Mutations in a minibinder against a bacterial isopropylmalate/homocitrate/citramalate synthase

The target was a bacterial isopropylmalate/homocitrate/citramalate synthase, possibly a single domain of it.

Target sequence: MKGVEIVKAYYNSFNQKDWQGMLDLLDENIRHESNQGDVRVGKEKFTAFLQKMDESYEETLTDMVFLAEETGTRVAVEFVVNGIYKKGEEGLPEAHGQTYVLPAGAFLEVKDGKITRVTTYYNLTLWIELVSK

Starting binder sequence: GREELIRRMRELLEELQREYGEKHPDVIEAYSRLLARYAGDEEMLERMLRWLRRFAEHADEVEFYRV

Predicted structure:
Amino acid sequence: MKGVEIVKAYYNSFNQKDWQGMLDLLDENIRHESNQGDVRVGKEKFTAFLQKMDESYEETLTDMVFLAEETGTRVAVEFVVNGIYKKGEEGLPEAHGQTYVLPAGAFLEVKDGKITRVTTYYNLTLWIELVSK
Amino acid sequence: GREELIRRMRELLEELQREYGEKHPDVIEAYSRLLARYAGDEEMLERMLRWLRRFAEHADEVEFYRV
């Protein structure tokens, strides 16, 4: 199965809030990276992240474009995050149910039918501005 | 006033860069850019200083990840 099909299933599961469906597509030692912080490894930490996402945000990804090299091992995705900011975090603006539309992208690795890395890039400065208005 | 808020923001960002520059480089950069952009907006400076102080108090615990 080509990596692009697995990555499409991963983001479709996210949009359906099917957290278990996302986890089933991940390697046990999934590397979860962001341009905003340290690397987190393993499904246990990824599960904790999904719980925090579900509590603090409500996000739907749209306008997704999937790009892959010929082997299907490396996949890139660009998308738009459409979100509601439900619960605040320390160091960020207070949450009052603000909506935001935020461009983002990710780079993923797929091996043996599982996602082994997700590295997500977004503009934190822009996001803070969007939820401060 | 605005000048005092800017000074306090700069001092806190310098402290955070020294202590957390490896762990939170993008958060520190984000607030540095916001300070420059909103230097003329006293209300926004007050809000940003409040957010940055809370970040500083919890910087060992906070992480910012997206799907």

All structures and changes in binding described here were predicted by a computational model, not observed in experiments.

(1) Y38D ranked lower than the starting design. In the binder's second helix, Tyr38 had rested against the target's Glu129 and made a hydrogen bond to it, whereas Asp38 found no lasting partner. Aspartate was probably both too short to replace the tyrosine and unsuited by its charge to a glutamate neighbour. Tyr38 was kept.

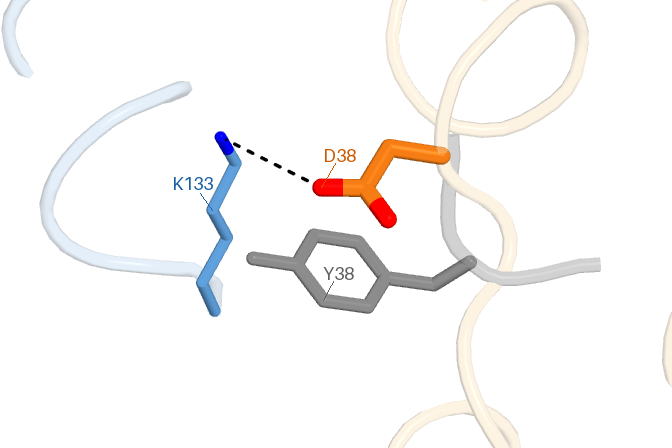
Y38D near target Lys133, with the old binder laid onto the new pose, the old side chain in gray, the new one in orange and the target in blue. The close-ups each come from a single predicted structure, whose polar contacts are dashed; the text follows the consensus of the predictions, so the two can differ.

(2) F64N came out about level in the prediction. Phe64, in the binder's C-terminal loop, had touched target Gln36 and Leu92. Asn64 kept Gln36, gave up Leu92 and formed a hydrogen bond to target Tyr122, while the neighbouring binder residue Tyr65 lost some of its packing. The gains and losses may have cancelled, and the mutation was not carried forward.

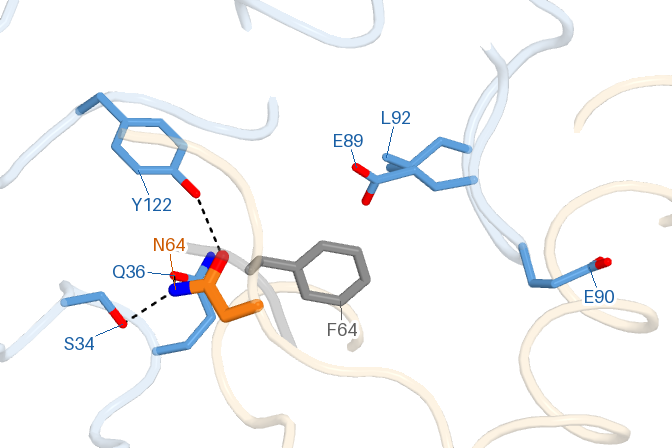
F64N with target Ser34, Gln36, Glu89, Glu90, Leu92 and Tyr122.

(3) E63P and V67R together gave a predicted loss. In the binder's loop, Glu63 had formed a salt bridge with target Arg40, which proline could not replace. Val67 had sat against the target's aromatic Tyr10, Phe14 and Phe49, but Arg67 went instead to Glu59 and Tyr122, and the binder shifted on the target. The lost charge pair, the lost hydrophobic packing or proline's restricted backbone could each have been responsible. Neither mutation was kept.

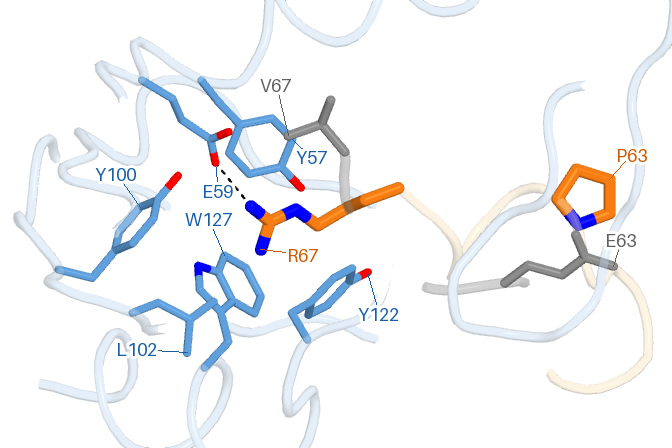
V67R and E63P, with the old binder laid onto the new pose, beside target residues including Tyr57, Glu59 and Tyr122.

(4) With Y65W, the design was expected to be a stronger binder. Binder Tyr65 had lain across target His32, Glu33, Ser34, Asp38 and Arg40, all in strands, and against Phe49. Trp65 kept these partners and also reached Val39, although the tyrosine's hydrogen bond to the Asp38 backbone was gone. The binder's second helix adjusted its contacts too. Covering this surface with a broader ring was plausibly worth more than the hydrogen bond. This variant became the best design so far.

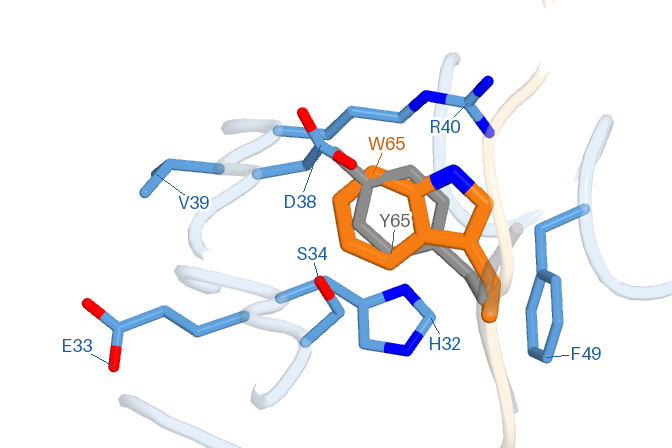
Y65W with target His32, Glu33, Ser34, Asp38, Val39, Arg40 and Phe49.

(5) R8Q left the ranking essentially unchanged. This position lay in the binder's first helix, where neither arginine nor glutamine made a persistent contact with the target, so there was presumably little at the interface for the mutation to alter. Arg8 stayed.

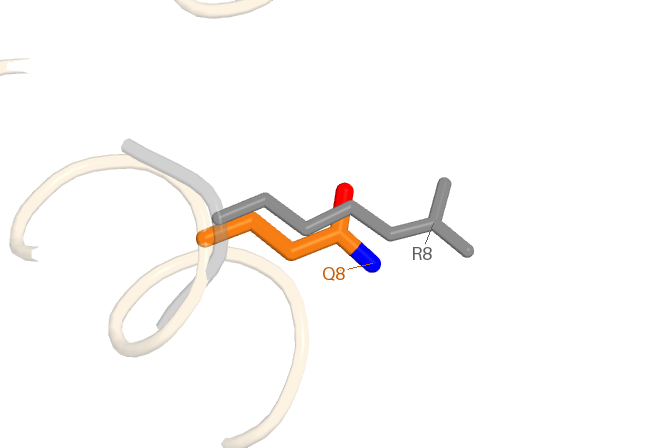
R8Q, with no target residue close enough to be drawn.

(6) The variant carrying F55Q and V67F was far less likely to bind, by the model. Phe55, in the binder's third helix, had touched target Gly91, and binder Val67 had nestled against target Phe14, Met22 and Phe49. The variant could not be placed reliably on the target, so there were no new contacts to interpret. Removing a ring from the helix or crowding the site at the chain's end might have done the damage, but the pair could not be separated and both were dropped.

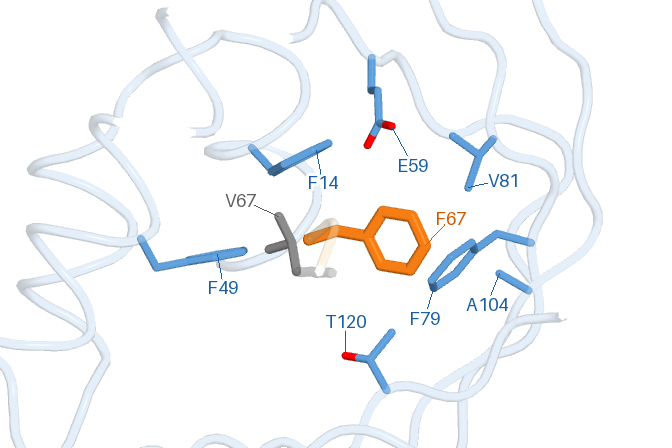
V67F among target residues including Phe14, Phe49, Phe79 and Val81.

(7) F55N alone also came out far behind in the prediction, again with no dependable placement of the binder. Putting a polar amide at binder position 55 was therefore enough for a large loss, even with Val67 intact. The modest contact with target Gly91 hardly explained so much, and the phenylalanine may also have supported the binder's own fold. Phe55 was retained.

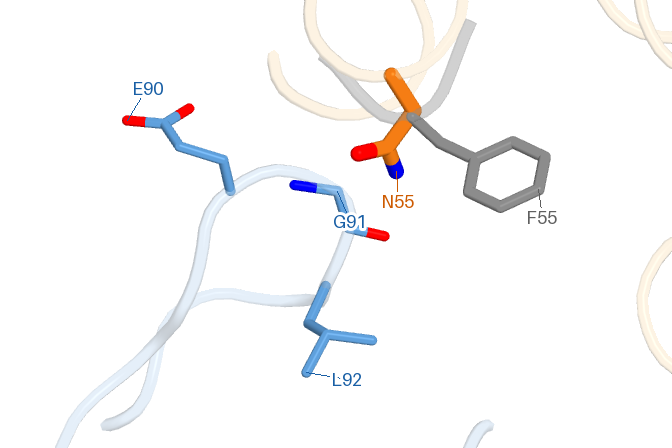
F55N, with the variant laid onto the earlier design's pose, near target Glu90, Gly91 and Leu92.

(8) F64S brought a large predicted loss and was discarded. In the best design so far, binder Phe64 lay against target Leu92 and Leu124. Ser64 only grazed target Arg40, and the binder moved, changing the contacts of its second helix. Asparagine had been tolerated here, albeit before Y65W, so polarity alone was an unlikely cause. Serine may have been too small to supply either the ring's packing or asparagine's compensating hydrogen bond.

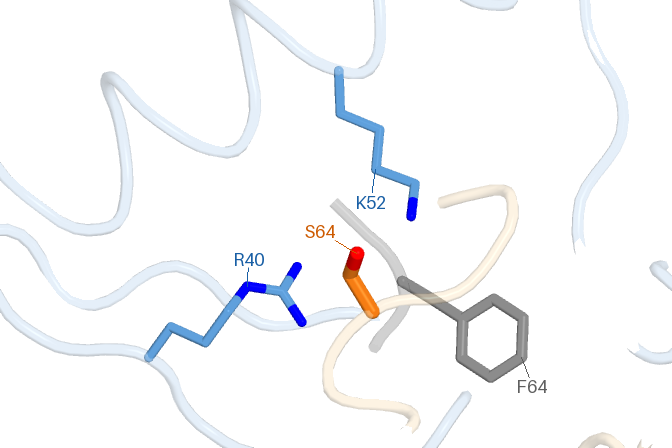
F64S, with the old binder laid onto the new pose, and target Arg40 and Lys52.

(9) R66Y ranked far lower than the best design so far. Arg66, in the binder's loop, had formed a salt bridge with target Glu59. Tyr66 still touched target Thr120 and Tyr122 and added Leu102, but offered Glu59 a neutral hydrogen bond in place of the charge pair. The backbone hydrogen bond to Thr120 also disappeared. Extra packing apparently could not substitute for a positive charge beside this glutamate, and Arg66 remained.

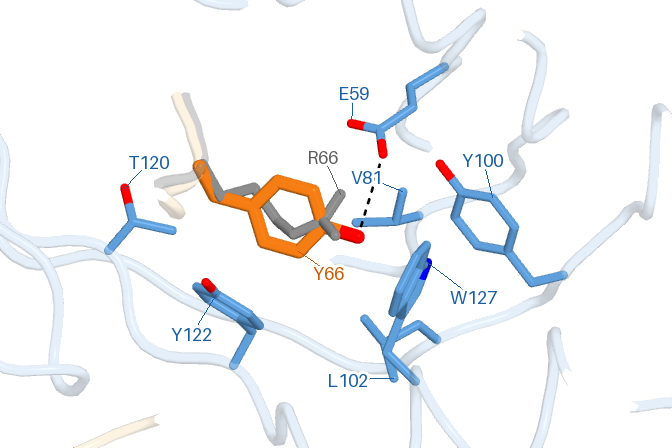
R66Y with target residues including Glu59, Leu102, Thr120 and Tyr122.

(10) W51D combined with F64Y came out ahead in the prediction. Binder Tyr64 preserved the ring's contacts with target Leu92 and Leu124 and added Gln36. In the binder's third helix, Trp51 had leaned on target Pro93, Glu94 and Ser132. Asp51 kept Pro93 and made a hydrogen bond to the Glu94 backbone, despite lying near that residue's like charge. Elsewhere, binder Arg54 lost its salt bridge to target Glu90, and Phe55 left target Gly91. With such mixed changes, neither mutation could be credited alone. Both entered the best design so far.

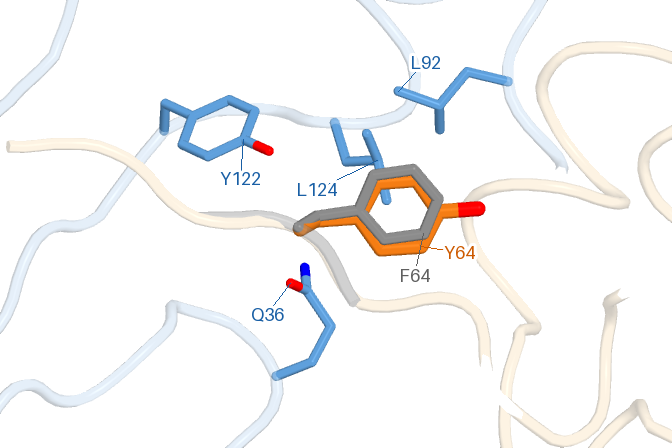
F64Y with target Gln36, Leu92, Tyr122 and Leu124.

(11) Pairing Y31I with the reversal D51W produced what was expected to be a weaker binder. Tyr31, in the binder's second helix, had rested on target Ile128, whereas Ile31 held no stable contact. The restored Trp51 touched target Leu92, Pro93 and Ile128 and bonded to the Gly91 backbone, yet the variant still fell behind. Loss of the tyrosine ring was one plausible cause, but a cost from removing Asp51 could not be excluded. Tyr31 and Asp51 were kept.

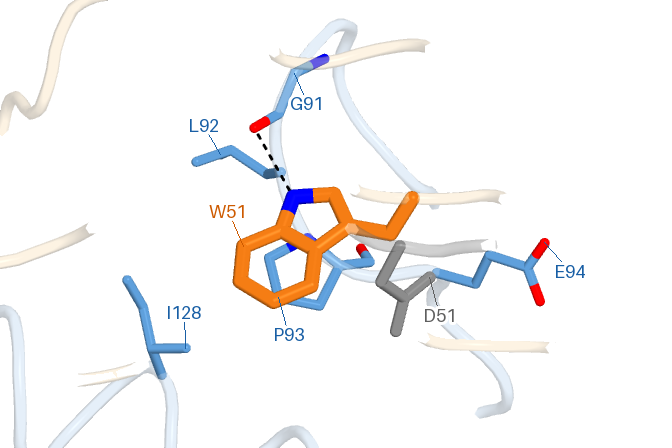
D51W with target Gly91, Leu92, Pro93, Glu94 and Ile128.

(12) M48N gave a predicted gain. Met48, in the binder's third helix, had made no sustained contact with the target, and Asn48 merely brushed target Ser132, so the local contacts did not explain the result. Farther away, binder Arg66 gained a hydrogen bond to target Tyr57 and packing against Tyr57 and Trp127, while giving up packing on Thr120. The benefit may thus have been indirect, through a small change in how the binder sat. The variant became the best design so far.

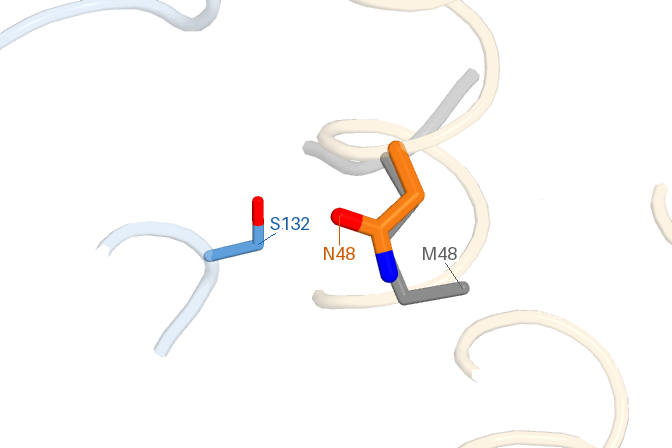
M48N beside target Ser132.

(13) Y31K made the design much less likely to bind, by the model. Binder Tyr31 had covered target Ile128, and with lysine there the model found no trustworthy arrangement of the complex. A flexible, charged side chain was probably a poor partner for that hydrophobic residue. Taken with the earlier isoleucine variant, this suggested a preference for a large ring at position 31, and the tyrosine stayed.

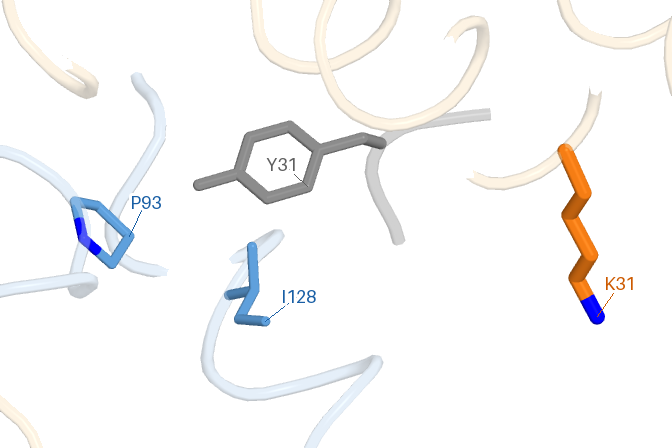
Y31K, with the variant laid onto the earlier design's pose, near target Pro93 and Ile128.

(14) The double mutation R47A and E63N ranked lower. Arg47, in the binder's third helix, had reached target His96 and hydrogen-bonded to the Lys133 backbone, and alanine did neither. In the loop, Asn63 lost the salt bridge to target Arg40 and only skimmed Asp38, Arg40 and Leu92. Removing the like charge near Asp38 evidently did not make up for these losses, though their separate costs were unknown. Neither mutation was adopted.

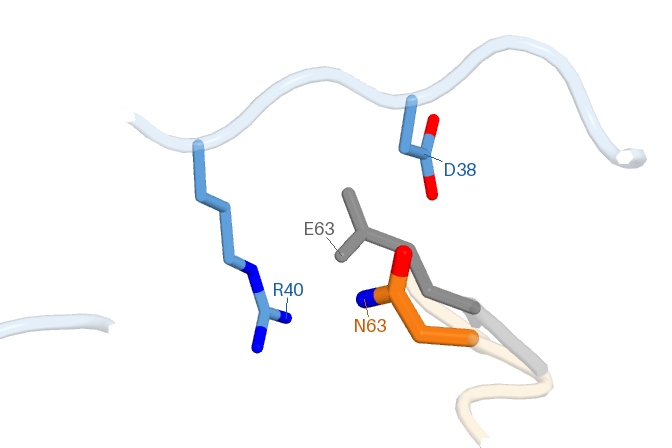
E63N with target Asp38 and Arg40.

(15) W65R came out behind in the prediction. Binder Arg65 abandoned the target surface that tryptophan had covered, including His32, Ser34, Arg40 and Phe49. It turned instead to target Tyr57 and Trp127 and formed a salt bridge with Glu59, already the partner of binder Arg66. Another positive charge there seemed a poor exchange for a broad ring on the strands, so Trp65 was retained.

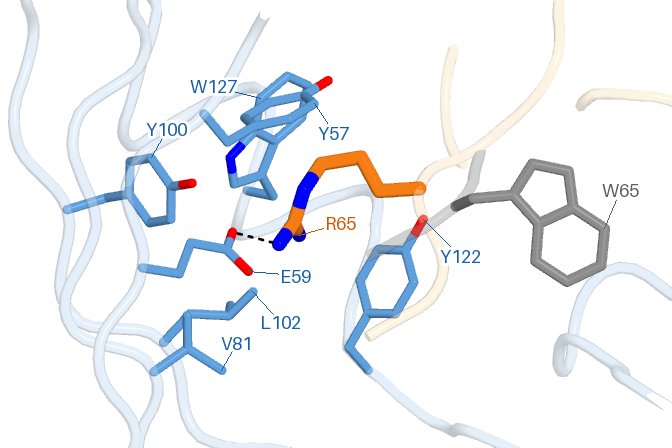
W65R with target residues including Tyr57, Glu59, Tyr122 and Trp127.

(16) V62N resulted in a predicted loss. Val62, in the binder's loop, had fitted against target Gly91, while Asn62 made only glancing contact with Glu90 and Gly91. Further along the chain, binder Val67 lost its backbone hydrogen bond to target Glu59, although Tyr64 gained one to target Ser34. The compact, nonpolar valine may have helped to seat the loop, and it was kept.

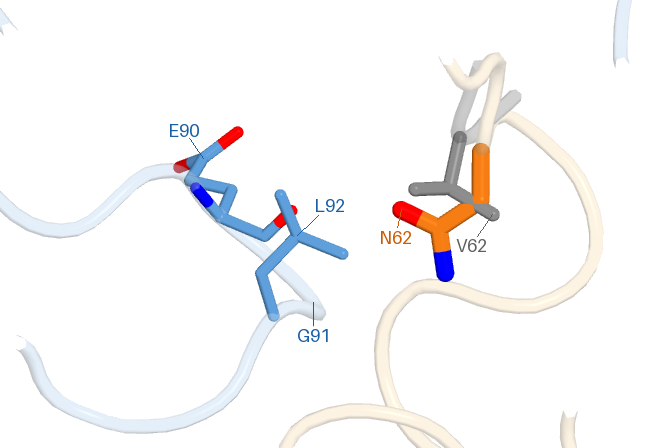
V62N with target Glu90, Gly91 and Leu92.

The best design overall was variant 12, which carried M48N, W51D, F64Y and Y65W. It ranked far higher than the starting design, and its interface was predicted with confidence.

Final binder sequence: GREELIRRMRELLEELQREYGEKHPDVIEAYSRLLARYAGDEEMLERNLRDLRRFAEHADEVEYWRV

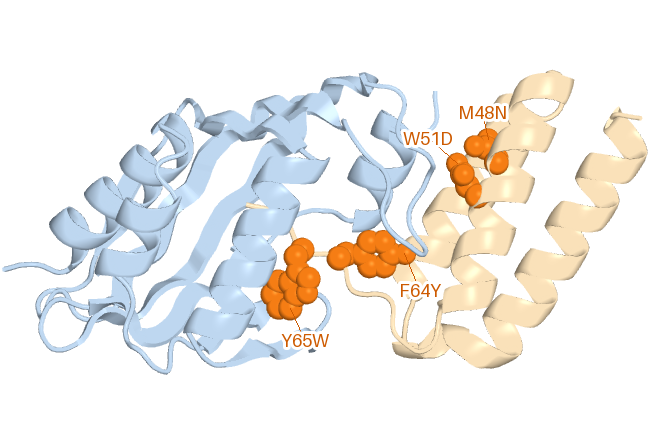
The whole final complex, with the target in pale blue, the binder in pale orange and the side chains that differ from the start as orange spheres.

Against this target, the predictions favored a C-terminal binder loop that mixed packing with complementary charges. That meant a broad aromatic at position 65, preferably tryptophan, over the target's strands, and arginine at 66 beside target Glu59. Position 64 suited a ring against target Leu92 and Leu124, although asparagine was tolerated in the starting design, and valine at 62 suited target Gly91. Binder Glu63 opposite target Arg40, and Val67 among the target's Tyr11, Phe14, Leu61 and Phe79, also appeared worth keeping, though both were changed only in paired mutations.

In the binder's helices, the predictions favored Tyr31 against target Ile128, along with Phe55 and Tyr38, even though these last two made no direct contact in the final complex. Asn48 helped for unclear reasons, Asp51 was favored together with Tyr64, and the support for Arg47 came only from a paired mutation. The changes to avoid, by the model, were lysine at 31, aspartate at 38, an amide at 55 or 62, serine at 64, arginine at 65 and tyrosine in place of the positive charge at 66.